Variants of a minibinder against an OmpA-like domain-containing protein

The target is an OmpA-like domain-containing protein from Arcobacteraceae.

Target sequence: MKKFTIYSLLVASVLFTAGCSEKNVDMTVDNTPKQVVDNSESALNTIPETTINEITDGSFTMGGEADNGVYYIINGKKVLIENVYFGFDKYDLTTSMKDVVMNNANKLSAVNTASTIKVTGNTDEWGTDEYNYALGLKRAKVVKDVLINNGVNANVTLVTLGESNPACTEKTSACWQKNRRVEHALTK

Starting binder sequence: DELVFKNLNDSEEVMALLLGFYQAAGQKFVDSLKDKEKREKLISEFNKAGFDFVDEIIDEFLELIQ

Computed backbone of the complex, before any changes:
């Protein structure tokens, strides 16, 4: 077994520069009037859609954090990629949880194959560290399987943090529910 | 045939967990796997989280890091 790929347990700290994304204005094609389209110019002055390289190149930048996920700007469009929240000791996806993952997959299907989507499993503080790392990994795996089966082309890697990355630390059911989650992070 | 692919995926994931625990705790983790009760508890916990073939993968892990 010389070729196994070792997962690194990484906390994804992603630093984005604000100016990465081009404006979408380039998308306005405009056909309106200019009749001109002899298309050849695409070899030309137009806005070469190419400068937008973007709209169709599957690039992304971070669009901000939200309480229940992360905003990304993918091909110039801001989208929310939502966390998936699990019940206590559960790793199965209910119908509503699967709908969240499928909606994320639709948005993430635009991300190109040079990018990586890290799917990170997290747990609340109940249980042993080892159990929680394993449970987190299984949660991430079931989410990845839905993403891959629903059109995501980017590389999807699994990360588990078990209980080590809580979203909140209060000793309440509401906080524990927030911690039982899978997060998605885009990296290059 | 599908089961085979799934088992291989589970094996890689269990191995990654074991290597992560080794990275975090070093020889203390390895020593715990040599204790029969602690090893059986770990296997039970991984089984509860939905992983199979854990005992065999622990053997592979211990051979890998020696």
């Amino acid at each position: 077994m010389k070729k196994f790929t070792i997962y690194s347990l990484l906390v994804a700290s992603v630093l984005f520069t604000a100016g990465c994304s081009e404006k979408n204005v380039d998308m306005t094609v405009d056909n309106t009037p200019k009749q001109v389209v002899d298309n050849s110019e695409s070899a030309l002055n137009t806005i070469p859609e190419t400068t937008i390289n973007e709209i169709t190149d599957g690039s992304f930048t971070m669009g901000g954090e939200a309480d229940n996920g992360v905003y990304y700007i993918i091909n110039g469009k801001k989208v929310l990629i939502e966390n998936v929240y699990f019940g206590f000791d559960k790793y199965d996806l209910t119908t509503s949880m699967k709908d969240v993952v499928m909606n994320n997959a639709n948005k993430l299907s635009a991300v190109n194959t040079a990018s990586t989507i890290k799917v990170t499993g997290n747990t609340d503080e109940w249980g042993t560290d080892e159990y929680n790392y394993a449970l987190g990994l299984k949660r991430a795996k079931v989410v990845k399987d839905v993403l891959i089966n629903n059109g995501v082309n980017a590389n999807v890697t699994l990360v588990t943090l078990g209980e080590s990355n809580p979203a909140c630390t209060e000793k309440t059911s509401a906080c524990w529910q927030k911690n039982r989650r899978v997060e998605h992070a885009l990296t290059k | 045939d599908e089961l085979v692919f799934k088992n291989l995926n589970d094996s890689e994931e269990v191995m990654a967990l074991l290597l992560g625990f080794y990275q975090a705790a070093g020889q203390k983790f390895v020593d715990s796997l040599k204790d029969k009760e602690k090893r059986e508890k770990l296997i039970s916990e991984f089984n509860k989280a939905g992983f199979d073939f854990v005992d065999e993968i622990i053997d592979e892990f211990l051979e890998l890091i020696q």

All structures, and the direction of every change in binding, are computed predictions that no measurement has confirmed.

The first design carries p.Phe51Leu, and predicted affinity falls sharply. Phe51 sits in a binder loop and rests against target Ala134, Leu137 and Lys138. With leucine there, the model finds no reliable placement for the binder. Leucine is still hydrophobic, so this stretch of target helix probably needs the breadth of the ring. The start remains the incumbent.

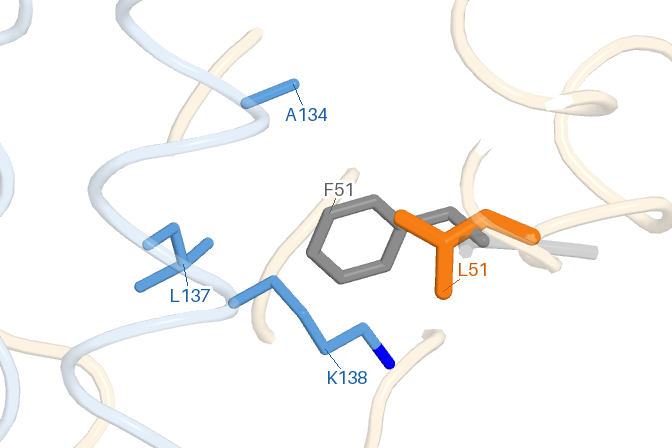
The p.Phe51Leu variant laid onto the earlier pose, with the old side chain gray, the new one orange, and target Ala134, Leu137 and Lys138 blue. Here and below, any dashes link polar atoms that lie close in one sampled model; the text counts only contacts that most of the models share.

In binder helix 3, p.Lys41Thr ranks far lower than the incumbent. Lys41 only grazes target Thr128, which hardly explains why the variant has no well-defined binding mode. Threonine is β-branched and a poor helix former, so the cost may lie in the helix itself, or else in the lost charge.

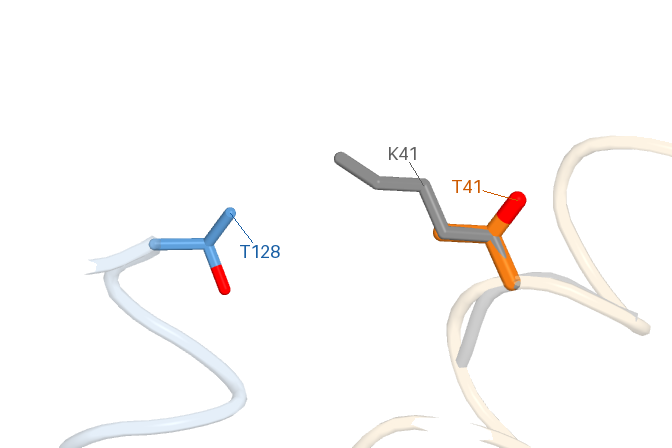
The p.Lys41Thr variant on the earlier pose, beside target Thr128.

One turn along, p.Glu45Lys makes the design much less likely to bind, by the model. Binder Glu45 hydrogen-bonds to target Thr128 and lies against both it and Tyr131. It is also near target Glu130, so reversing the charge might seem helpful, yet no dependable complex emerges. The glutamate's hydrogen bond and fit appear to outweigh any repulsion.

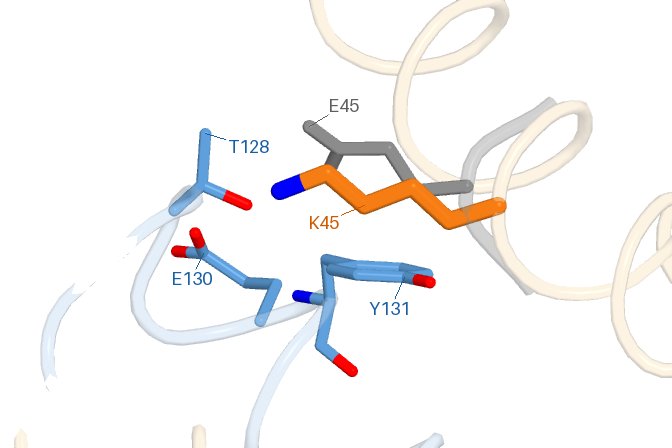
The p.Glu45Lys variant on the earlier pose, with target Thr128, Glu130 and Tyr131.

With p.Glu13His, in binder helix 1, the design badly underperforms in silico. Glu13 packs against target Leu137 and Lys141 and forms a salt bridge with the lysine. Histidine cannot supply that negative charge, a plausible reason why the docking becomes uncertain.

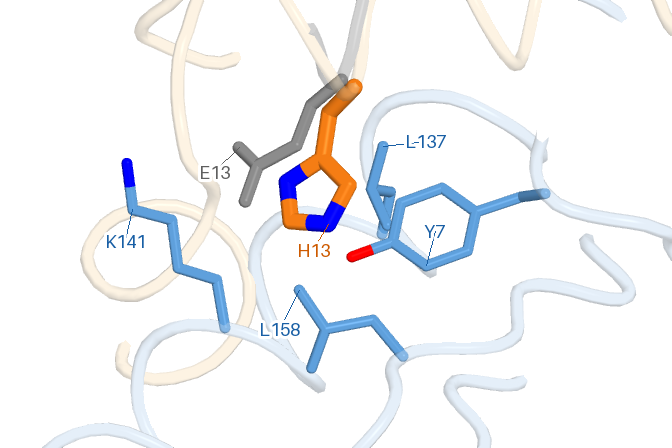
The p.Glu13His variant on the earlier pose, among target Tyr7, Leu137, Lys141 and Leu158.

The edit p.Glu2Ala ranks higher, and this design becomes the incumbent. Neither residue keeps a steady target contact from this loop at the binder's N-terminus. The pose shifts, however, and binder Phe5 gains packing against target Leu137 and Leu158. The benefit looks indirect: removing the carboxylate may let the neighboring segment settle onto the target.

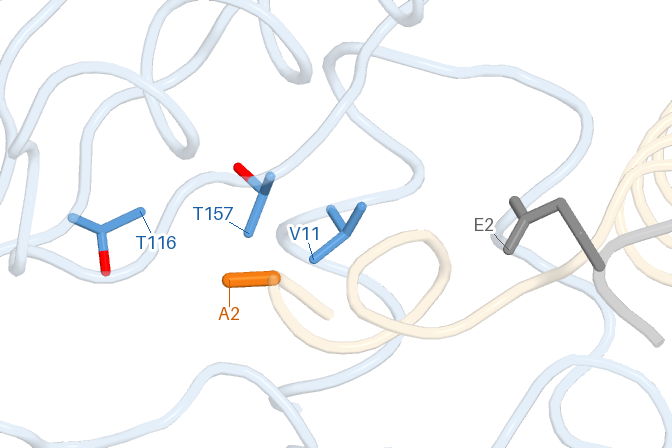
The p.Glu2Ala site with the old binder laid onto the new pose, showing target Val11, Thr116 and Thr157.

Back in binder helix 1, p.Phe21Trp is strongly disfavored by the calculation. Phe21 lies against target Glu130 and Tyr133, whereas the tryptophan variant cannot be placed with confidence. The larger indole presumably fits poorly in a space that suits a phenyl ring.

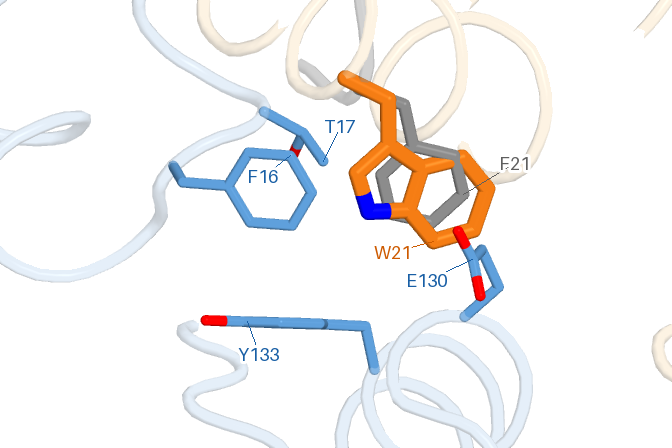
The p.Phe21Trp variant on the earlier pose, with target Phe16, Thr17, Glu130 and Tyr133.

Nearby, p.Leu19Ile leaves predicted affinity about the same, so the incumbent stays. Binder Leu19 has no persistent partner at this stage, while isoleucine meets target Val11 in a shifted pose. That hydrophobic contact brings no evident advantage.

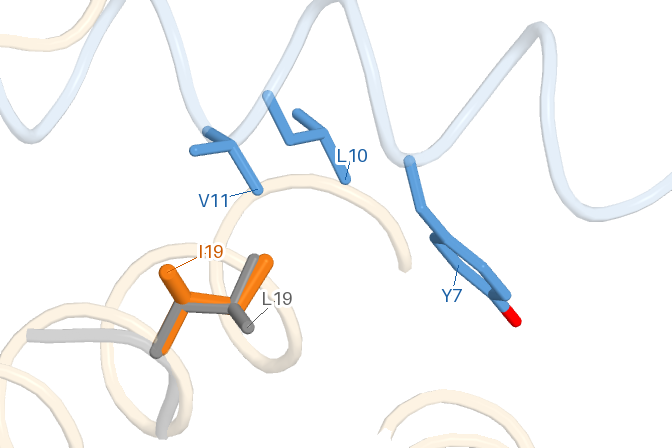
The p.Leu19Ile site with the old binder laid onto the new pose, showing target Tyr7, Leu10 and Val11.

Predicted affinity falls steeply with p.Gly50Asp, in the loop after binder helix 3. The backbone hydrogen bond to target Lys138 survives, and the aspartate adds packing and a hydrogen bond with target Tyr91. But the binder moves, losing the salt bridges from its Asp10 to target Lys141 and its Lys48 to target Asp89, along with the packing of its Ala49 on target Leu135. The local gain seems to cost too much elsewhere.

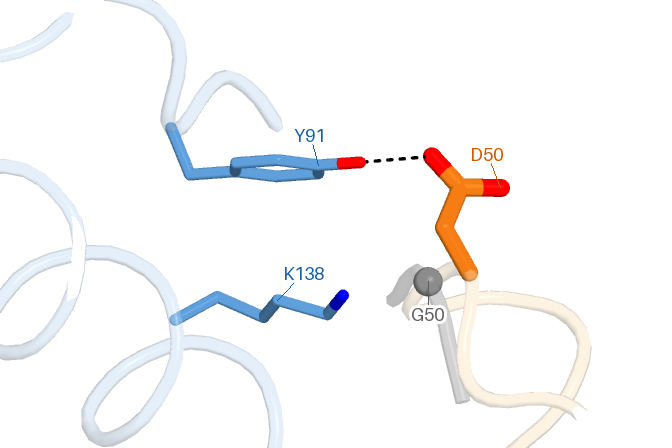
Close-up of p.Gly50Asp with target Tyr91 and Lys138.

The design with p.Phe21Leu ranks far below the incumbent. It gives up the binder's ring against target Glu130 and Tyr133, and no trustworthy pose remains. Since both a larger and a smaller hydrophobic residue fare poorly, this position appears to select for phenylalanine's particular shape.

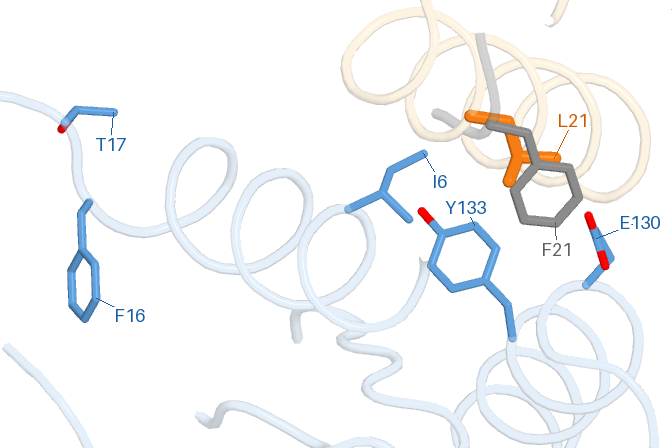
Close-up of p.Phe21Leu with target Ile6, Phe16, Thr17, Glu130 and Tyr133.

With p.Leu19Phe, the design performs about as well as the incumbent in silico and is not kept. Like isoleucine, the ring reaches target Val11 where leucine had no steady contact, and the shifted pose also brings binder Leu3 onto target Phe16. Position 19 seems to tolerate varied hydrophobic shapes.

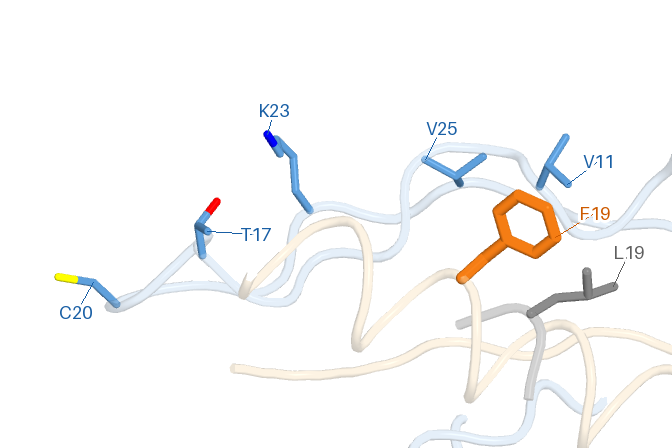
Close-up of p.Leu19Phe with target Val11, Thr17, Cys20, Lys23 and Val25.

Predicted affinity rises with p.Lys6Asn, which joins p.Glu2Ala in the incumbent. In the loop following the binder's strand, Lys6 merely brushes target Thr157, whereas asparagine hydrogen-bonds to it. A short amide is probably easier to hold against this target strand than a long, flexible lysine.

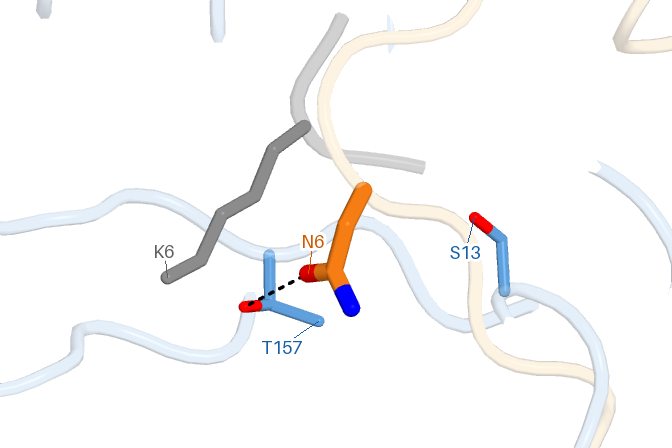
The p.Lys6Asn site with the old binder laid onto the new pose, showing target Ser13 and Thr157.

The edit p.Asp10Gln, in binder helix 1, ranks roughly level with the incumbent and is not carried forward. The salt bridge to target Lys141 gives way to glancing contact with Lys138 and Lys141. Binder Asn7 also loses its hydrogen bond to target Lys144, and binder Glu60 its packing on target Tyr7. These contacts look dispensable, perhaps in part because binder Glu13 can still pair with Lys141.

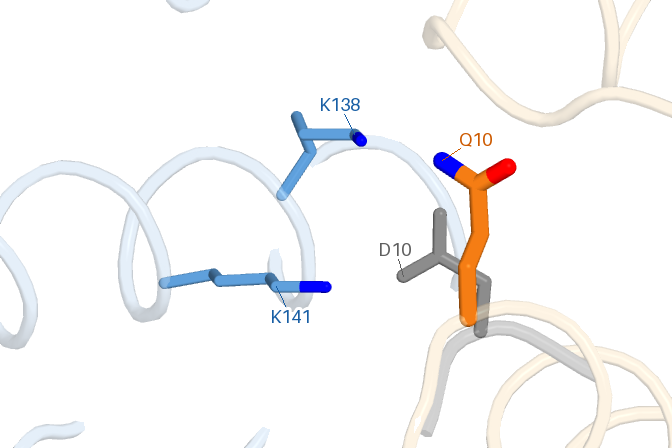
Close-up of p.Asp10Gln with target Lys138 and Lys141.

By the model, p.Glu12Leu leaves the design far less likely to bind. Glu12, in binder helix 1, leans on target Leu10, so leucine would seem a natural match, but the variant adopts no convincing pose. The contact does not explain this result.

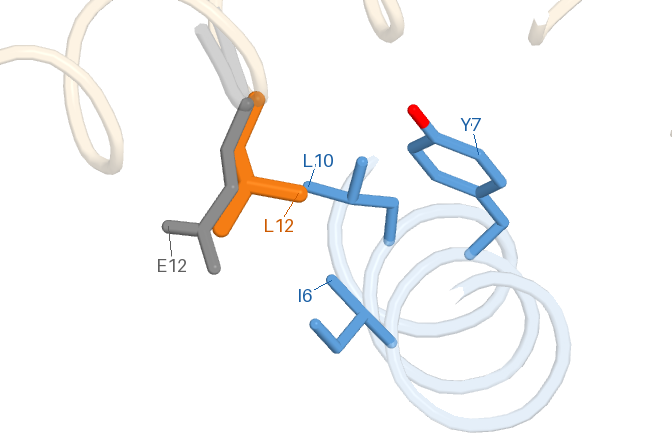
The p.Glu12Leu variant on the earlier pose, with target Ile6, Tyr7 and Leu10.

The calculation favors p.Ala16Gly, and it is added to the incumbent. Both residues, in binder helix 1, only skim target Val14. Elsewhere, binder Phe5 loses its packing on target Thr160, binder Glu60 its hydrogen bond to target Tyr7, and binder Leu64 its packing on target Phe4. The contacts do not account for the gain, and glycine usually destabilizes a helix. Removing the methyl group might ease the fit, but that is conjecture.

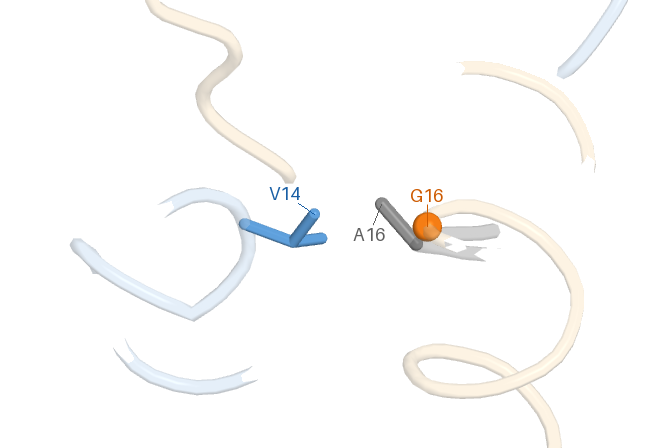
Close-up of p.Ala16Gly with target Val14.

In the binder's strand, p.Val4Tyr underperforms in silico by a wide margin. Val4 sits against target Phe16 and Val159. Tyrosine keeps Val159 but trades Phe16 for target Leu15, Lys118 and Thr157, while the pose shifts and binder Asn7 loses its hydrogen bond to target Lys144. A compact, strand-favoring valine likely seats this segment better than a bulky ring.

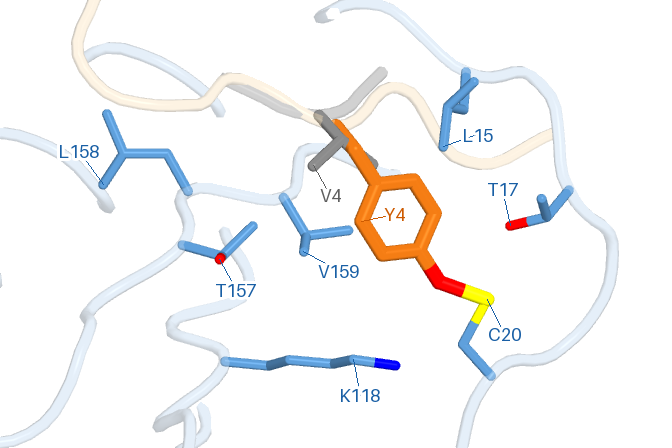
Close-up of p.Val4Tyr with target residues including Leu15, Lys118, Thr157 and Val159.

The best design overall is p.Glu2Ala/p.Lys6Asn/p.Ala16Gly, which ranks far higher than the start and has a confidently predicted interface.

Final binder sequence: DALVFNNLNDSEEVMGLLLGFYQAAGQKFVDSLKDKEKREKLISEFNKAGFDFVDEIIDEFLELIQ

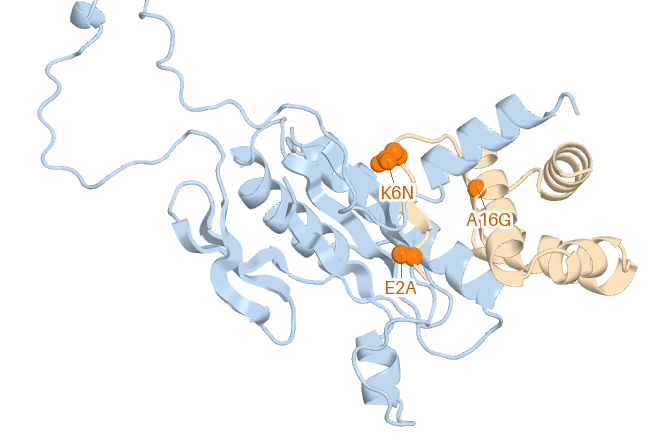
The final complex, with the target pale blue, the binder pale orange, and the side chains that differ from the start as orange spheres.

The predictions favor a binder that covers the target's helical face from Glu130 to Lys141 with closely fitting hydrophobic side chains. Binder positions 21 and 51 prefer phenylalanine to the replacements tried, and Leu17, Leu42, Phe46 and Ala49, all untested, complete the patch. Around it, the model favors binder Glu13 against target Lys141, binder Glu45 against target Thr128, and glycine at position 50, whose backbone bonds to target Lys138. The binder's short strand also forms backbone hydrogen bonds with target Leu158 and Thr160. That segment does best with alanine at position 2, compact valine at 4, and asparagine at 6 to bond with target Thr157.

Binder positions 10 and 19 allow some latitude, while Gly16, Glu12 and Lys41 are preferred for reasons their contacts leave unclear. The predictions argue against resizing the two key phenylalanines, replacing the glutamates at 12, 13 and 45, or adding bulk at 4 and 50, where new contacts come at the expense of the existing pose.